# Substitutions in a minibinder against 3-isopropylmalate dehydratase

The target is the small subunit of 3-isopropylmalate dehydratase.

Target sequence: MEKFTTLTGIAAPLPMVNVDTDMIIPKQYLKTIKRTGLGKALFAEMRYKPDGKLDFAFILNRMPFKDAKILIAGANFGCGSSREHAPWALLDFGIRAIIAPSFADIFFNNCLKNGMLPIVMGERDVQEMTREAQDGKEFTIDLERRRVIRPNGAPVPFPIDDFGRHCLLNGLDDIGLTLEKTADIDKFEDEQRKTQPWLYSAPKAEAAAPAAAAPAAS

Starting minibinder: NEEIETLEHEIEYYIENFDPNQPERVLRAQLRHVERRYERLRTRRLRERVREYLRLYDEMRRNR

Structure prediction before any mutation:
């Protein structure tokens, strides 16, 4: 996955509460297992007119917001059924981060697993950022320092757990995380052989610590 | 072609919904987008629509 460190870009305002996974990606698009091309399906019932042409009344179809890298949304974003296609569609469209007052728990975790940064912020900050986004202004997200830099330069801190932050900063998916832990275990064993060789000279060598750090959630 | 038709519909939306009180940054992003694509596609109908949008944009600038 692509690493997330610092992101500067346009934010699209979508100040709707309870945007569910059916709105994000309609269920007829769930038959595909390909992640690529799903950006055309993002918000498809709002993006397209009945004749299949783009509806330019929808914010993501207009400049500058069709090039947005950040979505600013209302509370409970990503509610409804669990759909990994929802963060896939957002990512394929070009959205790398979502700022909202709250997220549905399953959607929040699916974002982290797929390299999308979900940012929880207080209602007042979201309202102010929505107004700034409506003006076509750019935002900067600094994941390393856990801050969003508003267009006026004001830094706004946001919470993110160390594990989710680590995965995003290093571009880790489930496979990459497993390989990283295996390498850390190998490195530990190599160091132990040098410093404590007596643990490895007996026929009953002590077993390496198990790689048990895979996250339980998902 | 579909690309030309899409751009014509996009420009028509911007003209029909033109609000001179919108932030200039947003209006400028729309103008640059349509100018860039017009330079590549260059049909008579697109030219007429781009000229109309330019008139609205220039009038907005003069009145601010």
């Amino acid at each position: 996955m692509e690493k997330f460190t610092t992101l500067t870009g346009i934010a699209a305002p979508l100040p709707m509460v309870n945007v569910d996974t059916d709105m994000i990606i309609p269920k007829q698009y769930l038959k595909t297992i390909k992640r690529t091309g799903l950006g055309k399906a993002l918000f498809a019932e709002m993006r397209y007119k009945p004749d299949g042409k783009l509806d330019f009344a929808f914010i993501l179809n207009r400049m500058p917001f069709k090039d947005a890298k950040i979505l600013i949304a209302g509370a409970n974003f990503g509610c409804g059924s669990s759909r990994e296609h929802a963060p896939w569609a957002l990512l394929d469209f070009g959205i790398r981060a979502i700022i909202a007052p709250s997220f549905a728990d399953i959607f929040f975790n699916n974002c982290l697993k797929n390299g999308m940064l979900p940012i929880v912020m207080g209602e007042r900050d979201v309202q102010e950022m929505t107004r700034e986004a409506q003006d076509g202004k750019e935002f900067t997200i600094d994941l390393e320092r856990r801050r969003v830099i508003r267009p006026n330069g004001a830094p706004v801190p946001f919470p993110i757990d160390d594990f989710g932050r680590h995965c995003l900063l290093n571009g880790l998916d489930d496979i990459g995380l497993t390989l990283e832990k295996t390498a850390d275990i190998d490195k530990f064993e190599d160091e132990q052989r040098k410093t404590q060789p007596w643990l490895y000279s007996a026929p009953k060598a002590e077993a390496a610590a198990p790689a048990a750090a895979a996250p339980a959630a998902s | 072609n579909e690309e030309i038709e899409t751009l014509e519909h996009e420009i028509e939306y911007y003209i029909e919904n033109f609000d001179p009180n919108q932030p200039e940054r947003v209006l400028r992003a729309q103008l640059r987008h349509v100018e860039r694509r017009y330079e590549r596609l260059r049909t008579r109908r697109l030219r007429e629509r781009v000229r109309e949008y330019l008139r609205l944009y220039d009038e907005m600038r003069r009145n601010r």

All structures and binding outcomes here are computational predictions, and none has been measured.

## Helix 1 and the target's lysines

Does E5V, in the binder's first helix, affect predicted binding to the target?

Result: It doesn't appear to. Binder Glu5 forms a salt bridge with target Lys53, while valine finds no lasting partner. Since losing the bridge makes little difference, it probably contributes little, as is common for ion pairs exposed to water. The starting design remains the parent, the best design so far, on which each candidate is built.

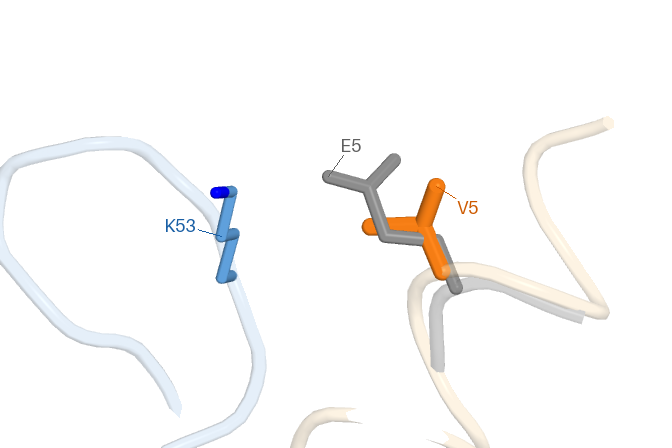
E5V beside target Lys53, with the old side chain in gray, the new one in orange and the target's residue in blue. Here and below, any dashes link polar atoms that lie close in one sampled model; only those that persist from model to model count as bonds in the text.

Would E10R, further along helix 1, be a gain or a loss for predicted binding?

Result: A large loss. Binder Glu10 rests against target Phe56 and forms a salt bridge with target Lys66. With arginine there, the binder cannot be placed reliably on the target. Reversing the charge likely turns an attraction to Lys66 into repulsion. The parent stays.

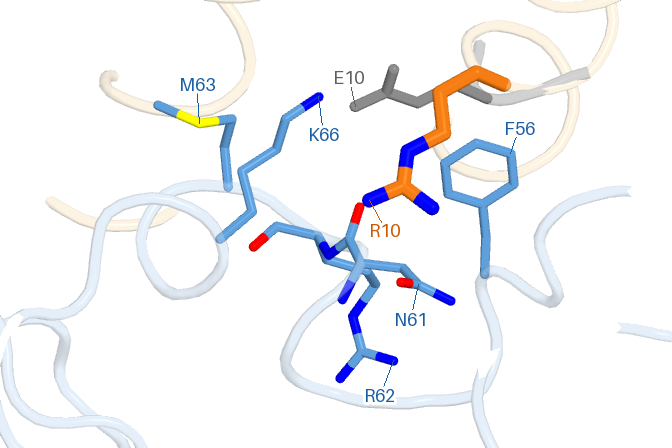
E10R overlaid on the parent's pose, near target Phe56 and Lys66.

## The tyrosine pair and the wider binding face

Is predicted binding increased, decreased or unchanged by Y13R+Y14F in helix 1?

Result: Decreased, sharply. Binder Tyr13 lies against target Phe56, Ala57 and Arg62, while binder Tyr14 touches that same arginine and hydrogen-bonds to the backbone of target Met63. The candidate has no dependable bound structure and is dropped. Arginine would bring positive charge toward Arg62, and phenylalanine lacks tyrosine's hydrogen-bonding hydroxyl, so either substitution could be responsible.

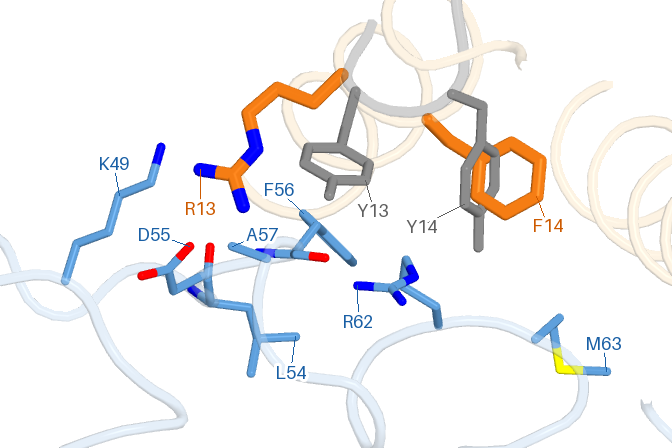
Y13R+Y14F overlaid on the parent's pose, near target Phe56, Ala57, Arg62 and Met63.

Does Q30W+H33I, in helix 2, leave the binder's predicted affinity intact?

Result: No, predicted affinity drops steeply. Binder Gln30 and His33 both touch target Met63. The glutamine also hydrogen-bonds to its backbone, and the histidine to target Lys66. The candidate yields no convincing complex. Tryptophan may be too bulky, and isoleucine's side chain cannot form a hydrogen bond, but their effects cannot be separated. Neither is kept.

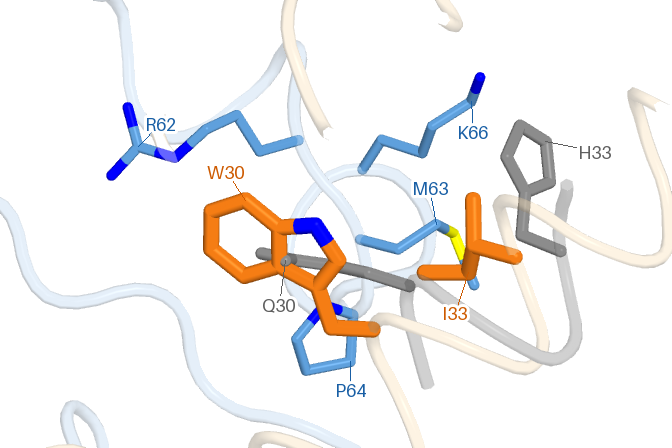
Q30W+H33I overlaid on the parent's pose, near target Met63, Pro64 and Lys66.

Should Y13N+P23R be considered a downgrade from the parent in predicted binding?

Result: Yes, a large downgrade, and the parent stands. Asparagine removes the ring that binder Tyr13 sets against target Phe56, Ala57 and Arg62. Binder Pro23, in the loop between the first two helices, leans on target Asp135. How the candidate would sit is uncertain. Arginine might suit an aspartate neighbor, but lost ring packing or a looser loop could outweigh that.

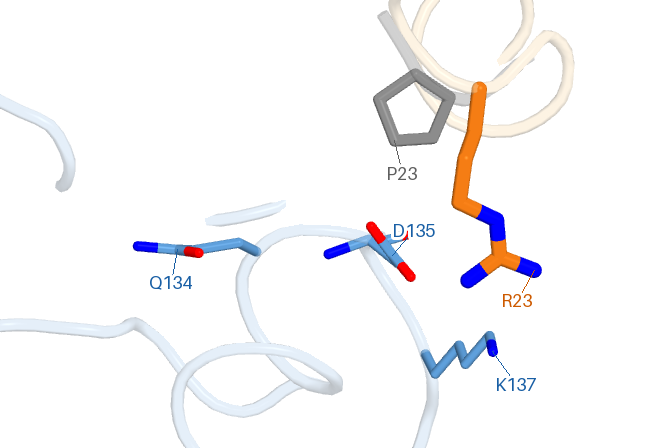
P23R overlaid on the parent's pose, near target Gln134, Asp135 and Lys137.

Is it correct to say that E10A+R25I is predicted to outperform the parent?

Result: Incorrect; it is predicted to underperform by a wide margin. Alanine at binder position 10 gives up the salt bridge to target Lys66 and offers less surface to target Phe56. Isoleucine replaces binder Arg25, which reaches from helix 2 to target Gly136 and Lys137. No trustworthy arrangement emerges, and the pair is discarded. E10R makes position 10 a suspect, though position 25 may share the blame.

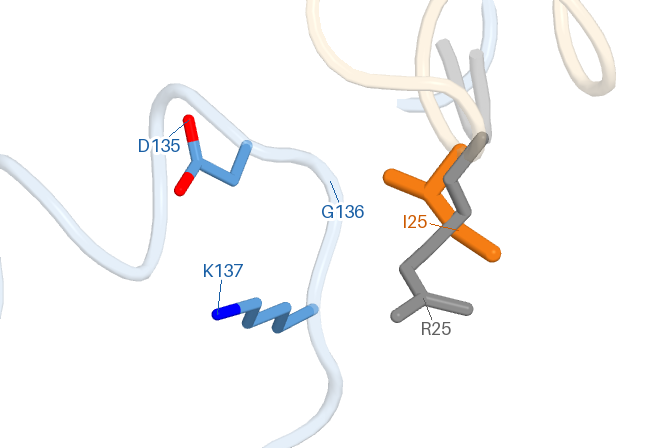
R25I overlaid on the parent's pose, near target Asp135, Gly136 and Lys137.

Does Y13E alone affect how the binder is predicted to bind?

Result: It seems to: modelled binding weakens greatly. The contacts of binder Tyr13 with target Phe56, Ala57 and Arg62 give way to an uncertain placement. Glutamate could in principle pair with Arg62, but this patch apparently needs a broad ring more than an opposite charge. The parent is unchanged.

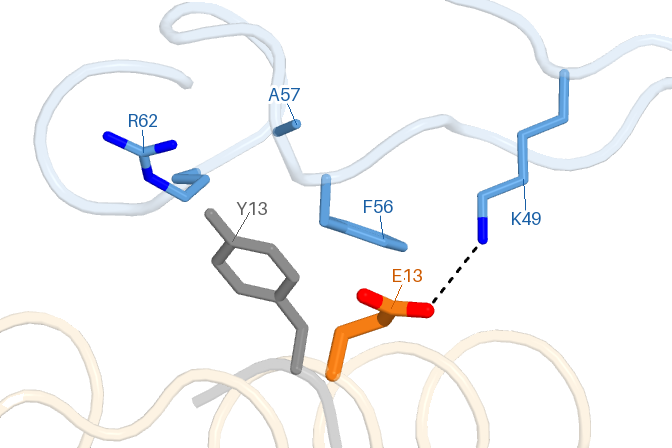
Y13E with target Lys49, Phe56, Ala57 and Arg62.

Would Y13F be a gain or a loss for predicted binding?

Result: Neither one. Binder Phe13 meets target Phe56, Ala57 and Arg62 just as tyrosine does. Set beside the arginine, asparagine and glutamate candidates, this suggests that the aromatic ring matters here and the hydroxyl is dispensable. With nothing gained, the parent keeps Tyr13.

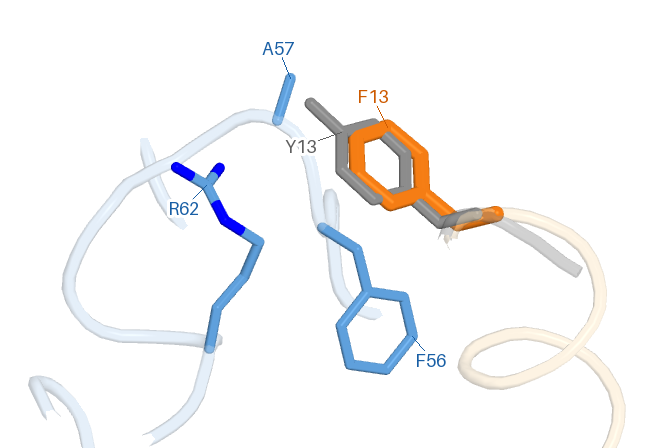
Y13F with target Phe56, Ala57 and Arg62.

## Around target Lys66

How would you classify predicted binding after R37G in helix 2: increased, decreased or unchanged?

Result: Increased, and greatly. Binder Arg37 holds a positive charge close to target Lys66, whereas glycine makes no persistent target contact. Elsewhere, binder Arg25 gains a hydrogen bond to the backbone of target Asp135. Glycine usually destabilizes a helix, so relief from repulsion plausibly outweighs that cost. This candidate becomes the parent.

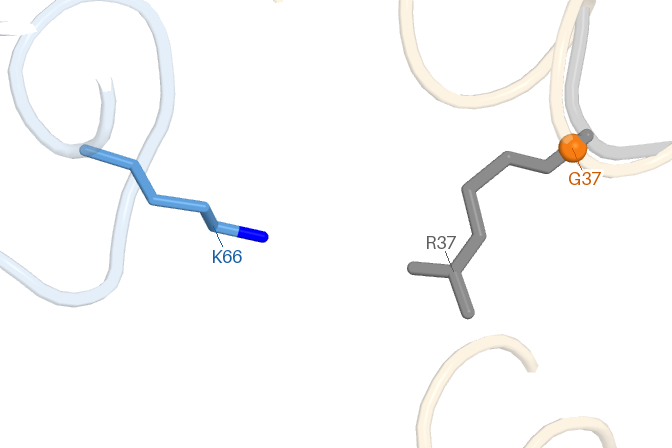
R37G beside target Lys66.

Does E10H+R36G leave the new parent's predicted affinity intact?

Result: No, computed affinity falls heavily. Histidine, mostly neutral, is a poor stand-in for binder Glu10, which contacts target Phe56 and pairs with target Lys66. Binder Arg36 only grazes target Met63, but a second consecutive glycine could loosen helix 2. The candidate settles into no clear position and is set aside. Loss of the acid fits every position 10 candidate, although it is not isolated here.

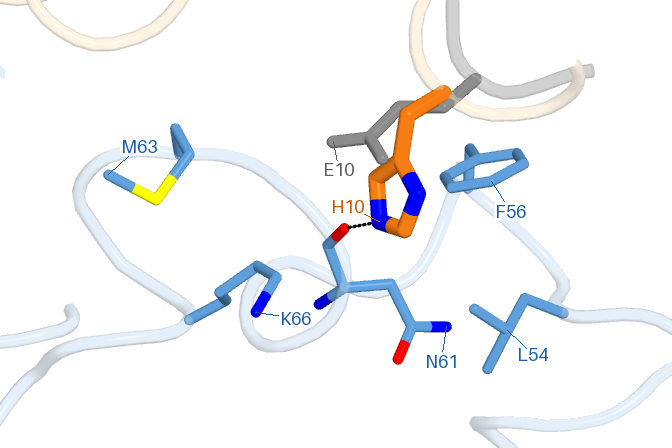
E10H with target Phe56, Met63 and Lys66.

## Beside target Asp135 and Met63

Should R25N+V26L, near the start of helix 2, count as a predicted downgrade?

Result: No, essentially a lateral move. Binder Asn25 gives up arginine's packing against target Gly136 and Lys137, but keeps the backbone hydrogen bond to target Asp135 and adds one to the backbone of Gly136. Binder Leu26 still touches Asp135 and trades target Pro64 for Phe65. The new contacts may simply balance the old ones. The parent is retained.

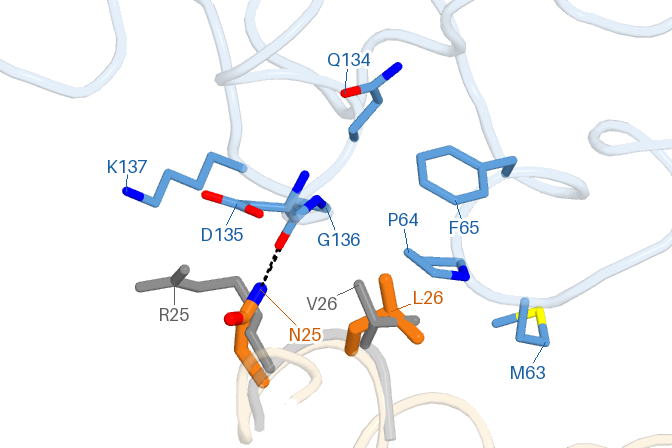
R25N+V26L with target Pro64, Phe65, Asp135, Gly136 and Lys137.

Is it correct to expect Y14L, in helix 1, to outperform the parent?

Result: Incorrect; its predicted binding is far weaker. Binder Tyr14 lies along target Arg62 and hydrogen-bonds to the backbone of target Met63. Leucine maintains neither contact, and binder Arg25 also loses its hydrogen bond to target Asp135. Tyrosine's reach and hydroxyl may help seat the whole binder, and it stays in the parent.

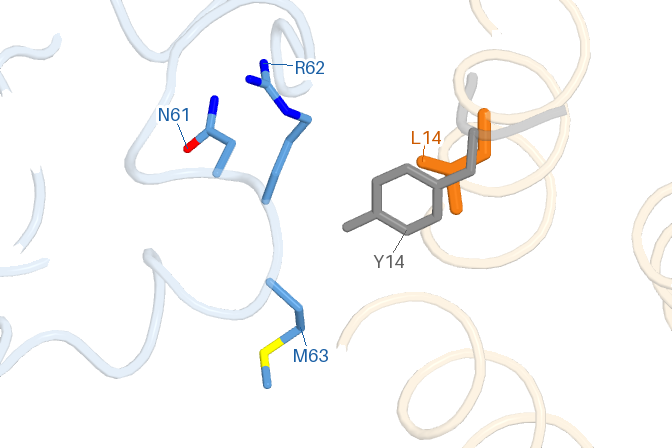
Y14L with target Asn61, Arg62 and Met63.

Does V26K, in helix 2, affect predicted binding?

Result: It seems to: expected binding weakens severely. Binder Val26 nestles against target Pro64 and Asp135, and with lysine no reliable complex is predicted. Despite the nearby aspartate, this spot seems to favor a nonpolar side chain, which fits leucine being tolerated in R25N+V26L. Lysine is not carried forward.

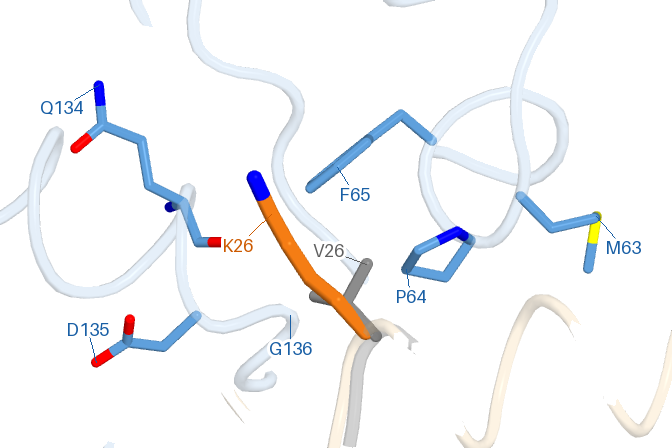
V26K overlaid on the parent's pose, near target Pro64, Phe65 and Asp135.

## Beyond the binding face

Would R32E+R49L, in helices 2 and 3, be a predicted gain or loss?

Result: A gain. Neither binder position has a stable target contact before or after, so the contacts do not explain it. The pair makes the binder more negative, which might suit a site rich in lysine and arginine, but neither substitution can be credited alone. Both pass into the parent.

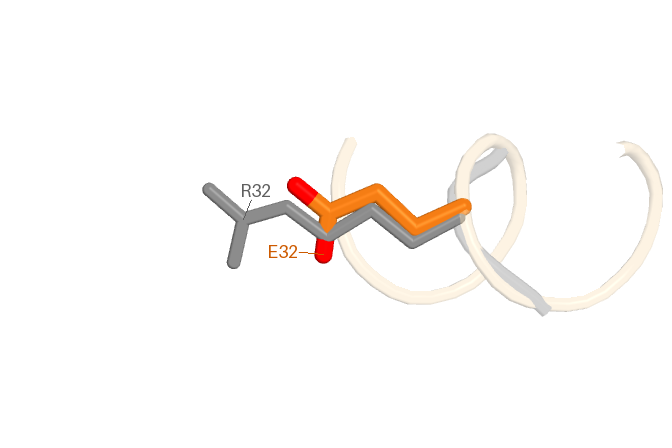
R32E, with no target residue near enough to draw.

Is predicted binding increased, decreased or unchanged by Y53F+L54R in helix 3?

Result: Increased. Neither the old nor the new binder residues engage the target consistently, so the cause is unclear. An effect on the binder's own fold is possible. This pair adds a positive charge, which argues against overall charge as a general explanation. Both substitutions are kept.

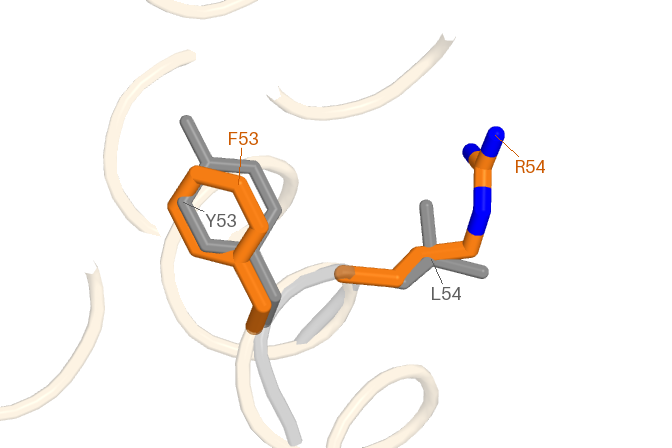
Y53F+L54R, with no target residue near enough to draw.

## The interface as a whole

The best design carries R32E+R37G+R49L+Y53F+L54R. It has a confidently modelled interface and is predicted to bind far better than the start.

Final sequence: NEEIETLEHEIEYYIENFDPNQPERVLRAQLEHVERGYERLRTRRLRELVREFRRLYDEMRRNR

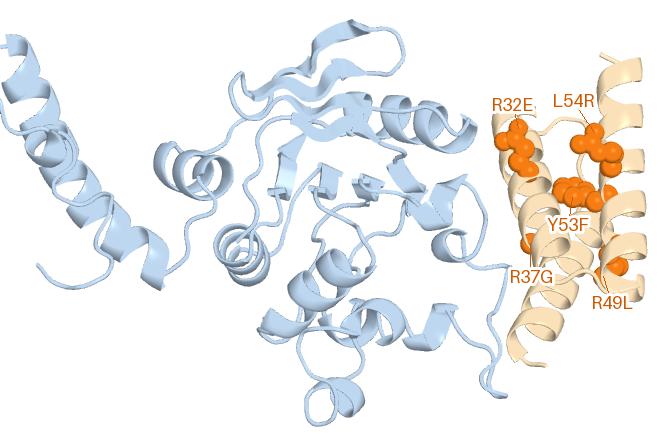
The final complex, with the target in pale blue, the binder in pale orange and side chains that differ from the start as orange spheres.

On binder helix 1, the predictions favor glutamate at position 10 to pair with target Lys66, an aromatic ring at 13 against target Phe56, Ala57 and Arg62, and tyrosine at 14 to reach the backbone of target Met63. The salt bridge from binder position 5 appears optional.

On helix 2, they favor a nonpolar residue at 26 and a hydrogen-bond donor at 25, with valine and arginine doing about as well as leucine and asparagine. Binder Gln30 and His33 seem worth keeping around target Met63, though they are tested only together. Positions away from the target also merit attention, since paired substitutions there improve predicted binding.

The predictions disfavor losing the acid at binder position 10, replacing the rings at 13 or 14, and placing lysine at 26. They also favor keeping positive charge away from target Lys66: removing binder Arg37 from its vicinity gives the largest predicted gain.